Side-chain substitutions in a minibinder against a B3/B4 domain

The target is a bacterial B3/B4 tRNA-binding domain-containing protein.

Target sequence: MKYTVDKSVFELNPDIKFGILVGNDIKNSDTRPEDEERLRKAEAKMREKTKPDEIRELKNVKLYREVVKKSGINPNKYPPSVEAMFKRIVKGGQLPVINALVDLCNAVSIEKGISLGGHDLKDIHEDLEVRYSRKGDVFLPFGSEEYEDVEENELIFTSGNIVQTYKWLWRQSELGKLTLDSKHVFFQLVGFEYEEGSSLYEAMKDIEELIINRFQGNCTKYLVDINNQSIEF

Starting binder sequence: HKYYFQIDPKEAVDKLDENPNAENVFLVAMTLLYGKVEDDDLIYKGIMLIEKYYAKTGDEGVKALIDKLLKYYYRR

A model of the two together, with the target as the first chain:
Amino acid sequence: MKYTVDKSVFELNPDIKFGILVGNDIKNSDTRPEDEERLRKAEAKMREKTKPDEIRELKNVKLYREVVKKSGINPNKYPPSVEAMFKRIVKGGQLPVINALVDLCNAVSIEKGISLGGHDLKDIHEDLEVRYSRKGDVFLPFGSEEYEDVEENELIFTSGNIVQTYKWLWRQSELGKLTLDSKHVFFQLVGFEYEEGSSLYEAMKDIEELIINRFQGNCTKYLVDINNQSIEF
Amino acid sequence: HKYYFQIDPKEAVDKLDENPNAENVFLVAMTLLYGKVEDDDLIYKGIMLIEKYYAKTGDEGVKALIDKLLKYYYRR
């Protein structure tokens, strides 16, 4: 199966990097007390260091908003989902406890201040793309039973014509959601630097360690950027 | 063909803000779940007002609505 980021995406920011992990034979579970503890500690740390009006100035969030805006999406109306998530946390809220895989991925996302999505490969039947939308693209919103037509010329993450994330980082599909039964998962992280100590590098390392050690799976890592715009997995 | 709530989402949230009661909590919850709301600040405010109502009343039916809303909007 191929994953491609269209060259037009790198015109929005030439430094953008897509960190990919493909996890196989993952053994998910209900959230354990220690899994939830990691999530709650991540939330508490962000709440201590960041005020609600500072979320937009977090390094990656600021850059996501600039890419979103340059792509023609209003980031105030359709913020990257991690911005909404971080804003809820720093205002005193908590994320819901879902399952170990979701909760620990959210913990890493909060810890590193980075966009991270998991997509169950059981629901992905066509090659994956980050590209602008076109006529015929459809989206099944999370929690919905009805497909919606997608507006043309908007940045999306998609499997063929079936959108996985609408308005790039805004809202994930019901198709590909992580469940207790998820075994084969495509993880997509979005960063702007990939050296030791960067948020992208460290988040990918943490997710790999979780896949191998917490979930007893195996993991292959890829980096997609302006110099290597597609992978096969 | 699903039914849609016809009330403006901002109007629903404003009603709950002005008059916190179970009927307005339910109205906001249904609007957020089924009304195709695309305003993140309005979504946040609506959920926060429902949580505030739950914190004040301890209504377990309202807790169930909060759990559903959080899974719908903040699950990754």
């Amino acid at each position: 199966m191929k994953y491609t980021v269209d060259k037009s995406v790198f015109e929005l920011n030439p430094d953008i990097k897509f960190g990919i992990l493909v996890g196989n034979d993952i053994k998910n579970s209900d959230t354990r007390p220690e899994d939830e503890e990691r999530l709650r500690k991540a939330e508490a740390k962000m709440r201590e260091k960041t005020k609600p009006d500072e979320i937009r100035e977090l390094k990656n969030v600021k850059l996501y908003r600039e890419v979103v805006k340059k792509s023609g999406i209003n980031p105030n109306k359709y913020p990257p989902s991690v911005e909404a998530m971080f804003k809820r946390i720093v205002k005193g809220g908590q994320l819901p406890v879902i399952n170990a895989l979701v909760d620990l991925c959210n913990a890493v996302s909060i810890e590193k201040g980075i966009s991270l999505g998991g997509h169950d490969l059981k629901d992905i039947h066509e090659d994956l793309e980050v590209r602008y939308s076109r006529k015929g693209d459809v989206f099944l919103p999370f929690g919905s039973e009805e497909y919606e037509d997608v507006e043309e010329n908007e940045l999306i993450f998609t499997s063929g014509n079936i959108v996985q994330t609408y308005k790039w980082l805004w809202r994930q599909s019901e198709l590909g959601k992580l469940t207790l039964d998820s075994k084969h998962v495509f993880f997509q992280l979005v960063g702007f630097e990939y050296e030791e100590g960067s948020s992208l590098y460290e988040a990918m390392k943490d997710i790999e360690e979780l896949i191998i050690n917490r979930f007893q799976g195996n993991c292959t890592k890829y980096l997609v950027d302006i110099n290597n715009q597609s992978i096969e997995f | 063909h699903k039914y849609y709530f016809q009330i403006d989402p901002k109007e629903a949230v404003d009603k709950l803000d002005e008059n916190p009661n179970a009927e307005n909590v339910f109205l906001v919850a249904m609007t957020l779940l089924y009304g195709k709301v695309e305003d993140d600040d309005l979504i946040y405010k609506g959920i926060m007002l429902i949580e505030k109502y739950y914190a004040k009343t301890g209504d377990e039916g309202v807790k169930a609505l909060i759990d559903k809303l959080l899974k719908y909007y903040y699950r990754r």

Every structure and binding outcome here is a computed prediction, and none comes from a measurement.

Problem 1. The template, meaning the best design so far, is initially the starting binder. Its Tyr44 rests against target Arg88 and Lys91, and its Glu51 forms a salt bridge with Arg88. What follows from changing Tyr44 to Ala and Glu51 to Tyr?

Solution. The predicted effect is negative, so the template stays. The variant has no reliable placement on the target. Lost packing, the lost charge pair or both may be responsible.

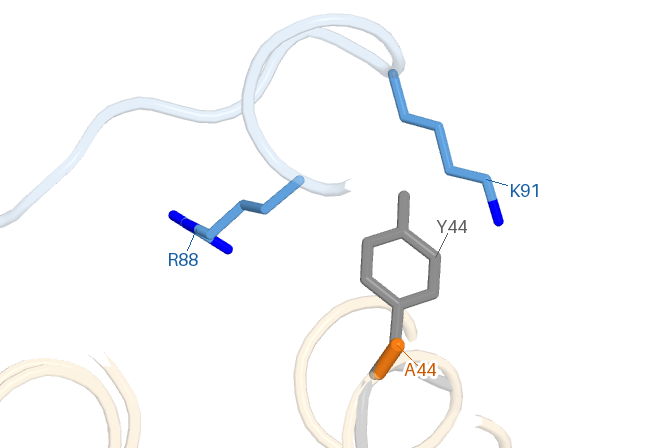
Tyr44 to Ala, overlaid on the template's pose near target Arg88 and Lys91, with the old side chain gray, the new one orange and target residues blue. In every panel, a dashed line is a polar contact in that particular model; the text counts only contacts that most of the models share.

Problem 2. Binder Asp40 touches target Pro79, while binder Tyr74 lies against target Ala84, Met85 and Arg88. How do Asp40 to Phe and Tyr74 to Asp fare?

Solution. The pair underperforms in silico and is dropped. Its contacts are uncertain, but a carboxylate probably suits the largely nonpolar surface under the tyrosine poorly. Phe40 may also contribute.

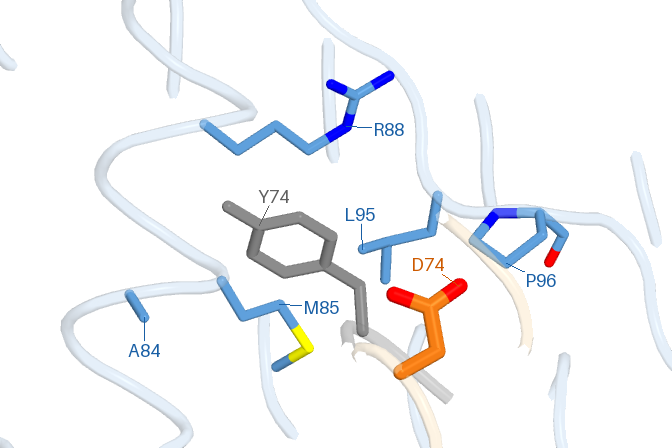
Tyr74 to Asp, overlaid on the template's pose near target Ala84, Met85 and Arg88.

Problem 3. This step changes Lys71 to Met and Arg75 to Asp. Both original residues touch target Ile98. Arg75 also meets target Phe142, hydrogen-bonds to the Leu178 backbone and sits near the like charge of Lys177. What happens?

Solution. The variant underperforms the template in silico, with no dependable pose. Aspartate would remove the repulsion, but losing arginine's reach and hydrogen bond may cost more. The share due to Met71 is unknown.

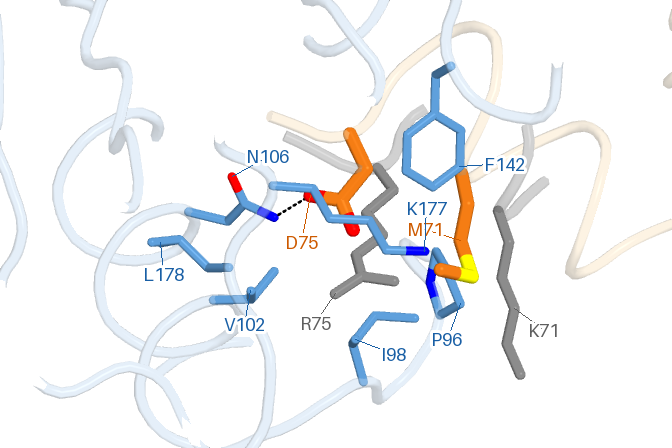
Arg75 to Asp and Lys71 to Met, with target Ile98, Phe142, Lys177 and Leu178.

Problem 4. Binder Phe5 has no consistent target contact, and binder Tyr44 leans on target Arg88 and Lys91. What is the effect of Phe5 to Arg with Tyr44 to Val?

Solution. The predicted effect is positive, and both substitutions enter the template. Val44 touches target Lys87, while Arg5 finds no steady partner. Binder Met48 now meets target Lys91, and binder Arg76 leaves target Asn106. A smaller residue at 44 may let its helix settle differently, though neither substitution is tested alone.

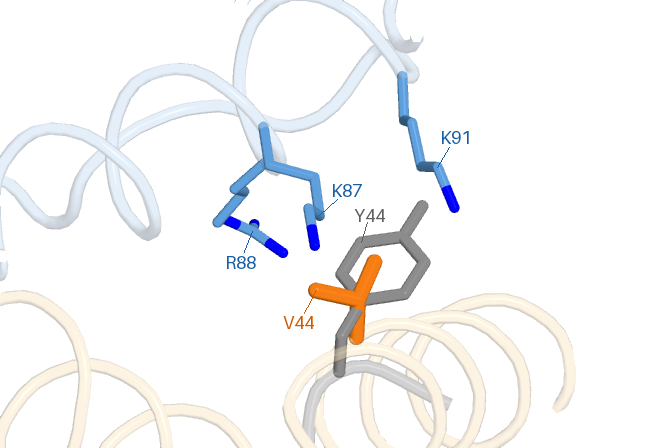
Tyr44 to Val, with target Lys87, Arg88 and Lys91.

Problem 5. Tyr74, in the binder's terminal loop, nestles among target Ala84, Met85, Arg88 and Leu95. How does Tyr74 to Trp compare?

Solution. It underperforms by a wide margin in silico, so tyrosine stays. No trustworthy pose emerges. Since tryptophan is also aromatic, the site seems to select for size and shape.

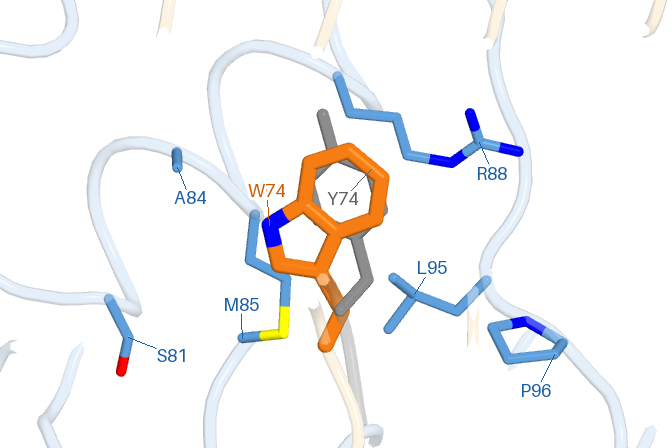
Tyr74 to Trp, with target Ala84, Met85, Arg88 and Leu95.

Problem 6. Binder Leu70 contacts target Arg88 and Pro96, beside the patch that holds binder Tyr74. What do Leu70 to Trp and Tyr74 to Leu do together?

Solution. Their predicted effect is strongly negative, and neither is kept. The binder's placement is unresolved. Tryptophan may crowd position 70, or leucine may fail to fill the tyrosine's space.

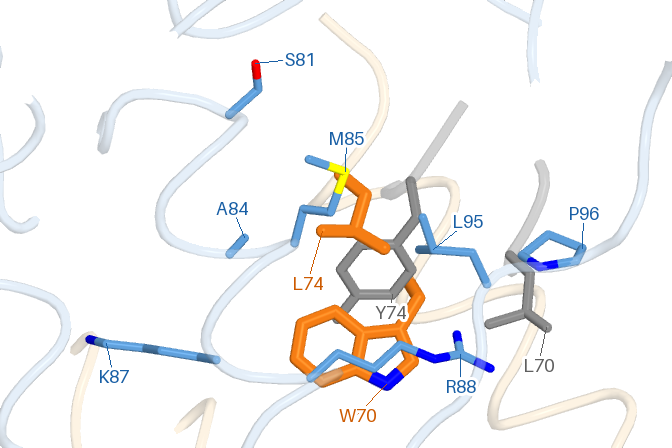
Tyr74 to Leu and Leu70 to Trp, with target Met85, Arg88, Leu95 and Pro96.

Problem 7. Binder Glu51 pairs with target Arg88, and binder Arg75 engages target Ile98, Phe142 and Leu178. What results from Glu51 to Pro with Arg75 to Asp?

Solution. In silico the variant greatly underperforms the template, and its contacts cannot be assigned. Proline removes a charge partner and probably disturbs its helix, which could compound the loss of arginine.

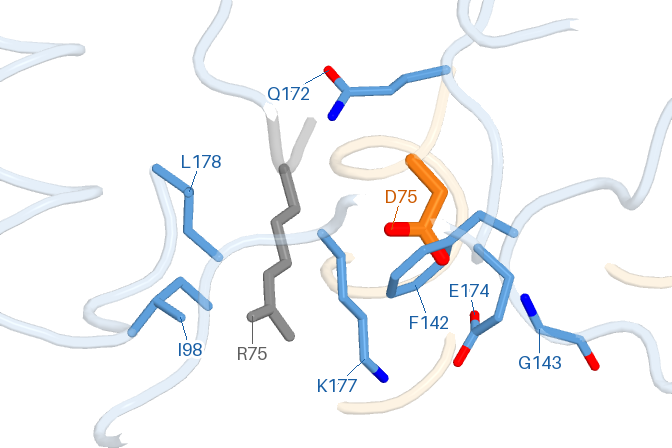
Arg75 to Asp, overlaid on the template's pose near target Ile98, Phe142, Lys177 and Leu178.

Problem 8. Binder Glu38 hydrogen-bonds to target Tyr78, binder Asp40 touches target Pro79 and pairs with Lys87, and binder Met48 meets target Lys91. How does a step combining Glu38 to Asp, Asp40 to Gly and Met48 to Glu turn out?

Solution. The predicted effect is negative, leaving the template unchanged. In a shifted pose, Asp38 and Gly40 make backbone hydrogen bonds to target Tyr78 and Lys77 respectively, and Glu48 forms a salt bridge with Lys91. Binder Lys36 reaches target Glu148, but binder Val44 leaves Lys87. The new contacts apparently do not repay those given up.

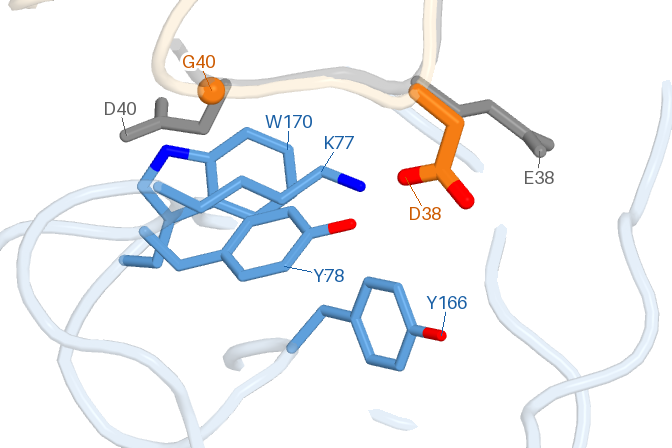
Glu38 to Asp and Asp40 to Gly, with the template overlaid on the new pose near target Lys77, Tyr78 and Trp170.

Problem 9. Binder Asp41 forms a salt bridge with target Lys87, and binder Lys71 rests on target Ile98. What comes of Asp41 to Ala and Lys71 to Ala?

Solution. This variant underperforms in silico and is set aside. Ala41 has no stable contact, and Ala71 only grazes target Pro96, Ile98 and Phe142. Binder Asp40 loses its salt bridge, and binder Val44 and Met48 lose their packing, suggesting that one or both removed side chains help seat that helix.

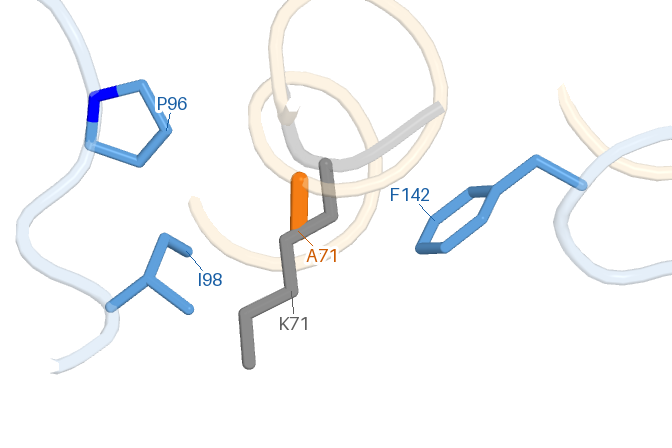
Lys71 to Ala, with target Pro96, Ile98 and Phe142.

Problem 10. Binder Glu38, Glu51 and Tyr72 make polar contacts with target Tyr78, Arg88 and Arg171 respectively. How do Glu38 to Leu, Glu51 to Trp and Tyr72 to Asp perform?

Solution. The predicted effect is large and negative, so the template holds. No pose is credible. Replacing two acids with hydrophobic residues plausibly sacrifices useful polar bonds, but the three effects cannot be separated.

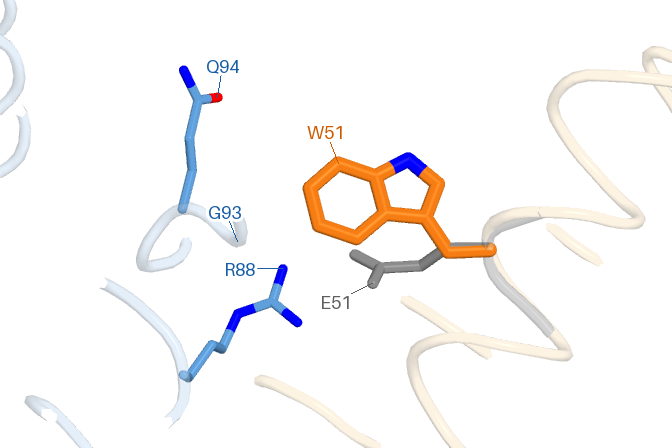
Glu51 to Trp, overlaid on the template's pose near target Arg88, Gly93 and Gln94.

Problem 11. Binder Tyr72 hydrogen-bonds to target Arg171, which binder Tyr73 also touches. Binder Arg76 hydrogen-bonds to target Ser81 and the Leu116 backbone. What happens with Tyr72 to Lys, Tyr73 to Glu and Arg76 to Gln?

Solution. The combination outperforms the template in silico and replaces it. Lys72 lies on target Phe142, Glu73 forms a salt bridge with Arg171, and Gln76 fits against target Met85 and Asn106. The binder's Tyr74 gains a backbone hydrogen bond to Asn106, its Arg75 is no longer near target Lys177, and its Val44 slips off target Lys87. Better charge matching is a likely reason, with credit belonging to the set.

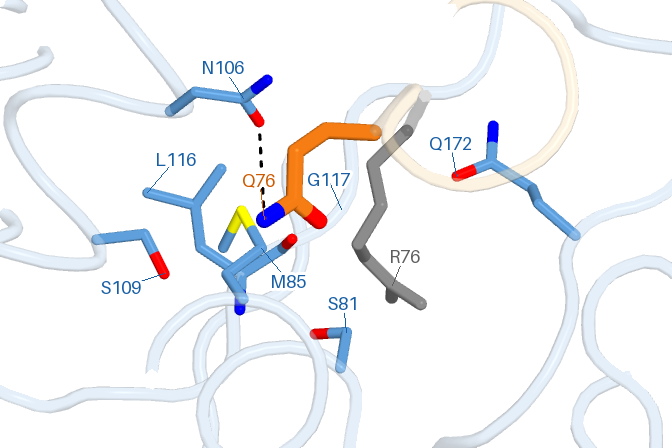
Arg76 to Gln, with target Ser81, Met85, Asn106 and Leu116.

Problem 12. Binder Arg75 still lies against target Ile98 and Phe142 and bonds to the Leu178 backbone. What does Arg75 to Glu do alone?

Solution. Its predicted effect is strongly negative, and arginine is retained. The complex cannot be modelled reliably. Glutamate's side chain cannot donate a hydrogen bond and offers less packing surface, shortcomings that may also explain the aspartate variants.

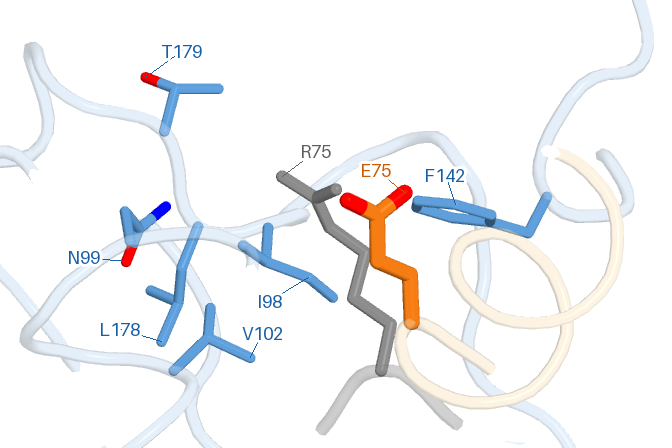
Arg75 to Glu, overlaid on the template's pose near target Ile98, Phe142 and Leu178.

Problem 13. Binder Leu70 touches target Arg88 and Pro96, and binder Lys71 touches target Pro96 and Ile98. Where do Leu70 to Gln and Lys71 to Arg lead?

Solution. The pair heavily underperforms in silico and is discarded, with no clear pose. Polar glutamine may weaken the packing against proline, or arginine's broad tip may fit poorly despite keeping the charge.

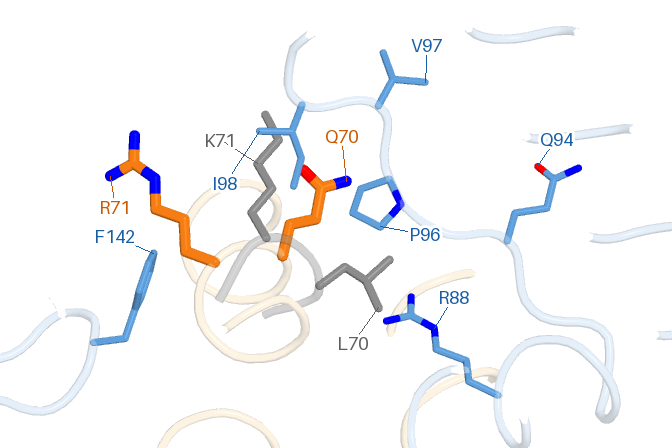
Lys71 to Arg and Leu70 to Gln, with target Arg88, Pro96 and Ile98.

Problem 14. Binder Val44 now only brushes target Lys91. What is the effect of Val44 to Leu?

Solution. Leucine outperforms valine in silico and joins the template. It contacts target Lys87, Arg88 and Lys91. Its extra length probably reaches the hydrocarbon stems of these charged residues, which can serve as a nonpolar surface.

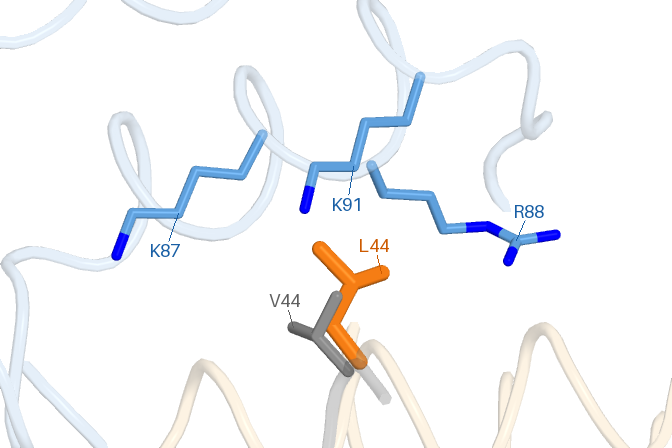
Val44 to Leu, with target Lys87, Arg88 and Lys91.

Problem 15. Binder Lys72 touches target Phe142 near the like charge of Arg171. Binder Gln76 hydrogen-bonds to target Ser81 and contacts Met85 and Asn106. How do Lys72 to Ser and Gln76 to Glu fare?

Solution. The predicted effect is sharply negative, and the template stands. Ser72 hardly reaches Phe142, while Glu76 keeps the packing but lacks the Ser81 bond. Binder Lys36 and Asp40 gain salt bridges to target Glu148 and Arg171, yet binder Asp40, Lys71 and Tyr74 lose contacts with target Lys77, Ile98 and Pro96. Looser packing or a charge beside Met85 may outweigh the gains.

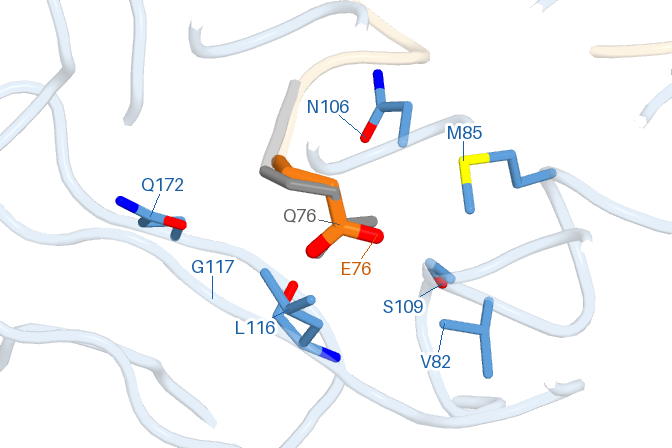
Gln76 to Glu, with target Met85, Asn106 and Leu116.

Problem 16. Binder Ile43 skims target Trp170 and Arg171, and binder Leu44 lies across target Lys87, Arg88 and Lys91. What follows from Ile43 to Asn and Leu44 to Asn?

Solution. In silico this step underperforms greatly, so neither substitution is kept. Asn43 just grazes Arg171, and Asn44 scarcely meets Lys87. Binder Glu38 and Met48 lose their packing against target Trp170 and Lys91. Asparagine is polar and a poor helix former, and either property could loosen this face.

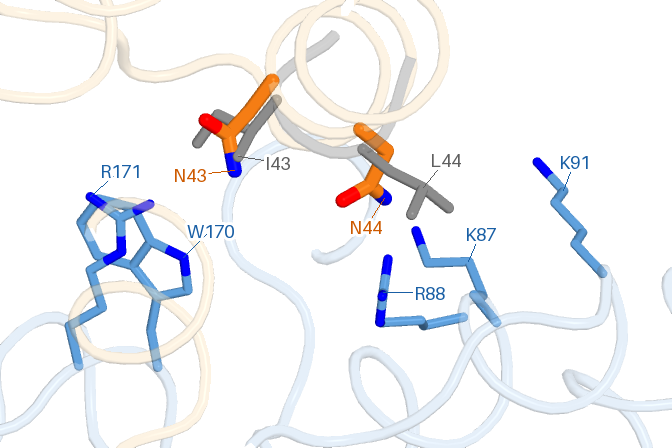
Leu44 to Asn and Ile43 to Asn, with target Lys87, Arg88, Lys91, Trp170 and Arg171.

The best design overall is the template from step 14, which far outperforms the start in silico and has a confidently predicted interface. It carries Phe5 to Arg, Tyr44 to Leu, Tyr72 to Lys, Tyr73 to Glu and Arg76 to Gln.

Final binder sequence: HKYYRQIDPKEAVDKLDENPNAENVFLVAMTLLYGKVEDDDLILKGIMLIEKYYAKTGDEGVKALIDKLLKKEYRQ

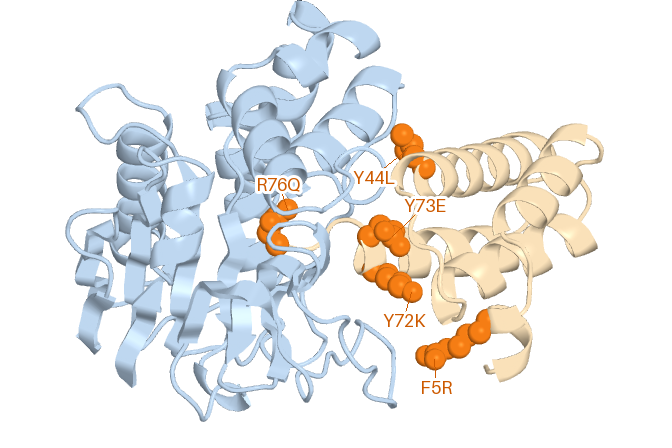
The whole final complex, with the target pale blue, the binder pale orange and side chains that differ from the start as orange spheres.

Along the binder's helix from 40 to 51, the predictions favor nonpolar residues flanked by acids. Leu44 and Met48 cover the stems of the target's basic residues, Asp40 and Asp41 pair with target Lys87, and Glu51 pairs with target Arg88. Outside that helix, binder Glu38 bonds to target Tyr78, and binder Arg5 pairs with target Glu148 in the final model, though neither is tested alone.

At the binder's C-terminal end, the predictions favor Leu70, Lys71 and Lys72 for packing against target Pro96, Ile98 and Phe142, an acid at 73 facing target Arg171, and neutral glutamine at 76 beside target Ser81 and Met85. Single substitutions give the clearest support to leucine at 44, tyrosine at 74 and arginine at 75. The predictions disfavor tryptophan at 74 and acids at 75 and, on evidence from combined substitutions, polar replacements at 44 or 70, glutamate at 76 and removal of the acids facing target Lys87 and Arg88.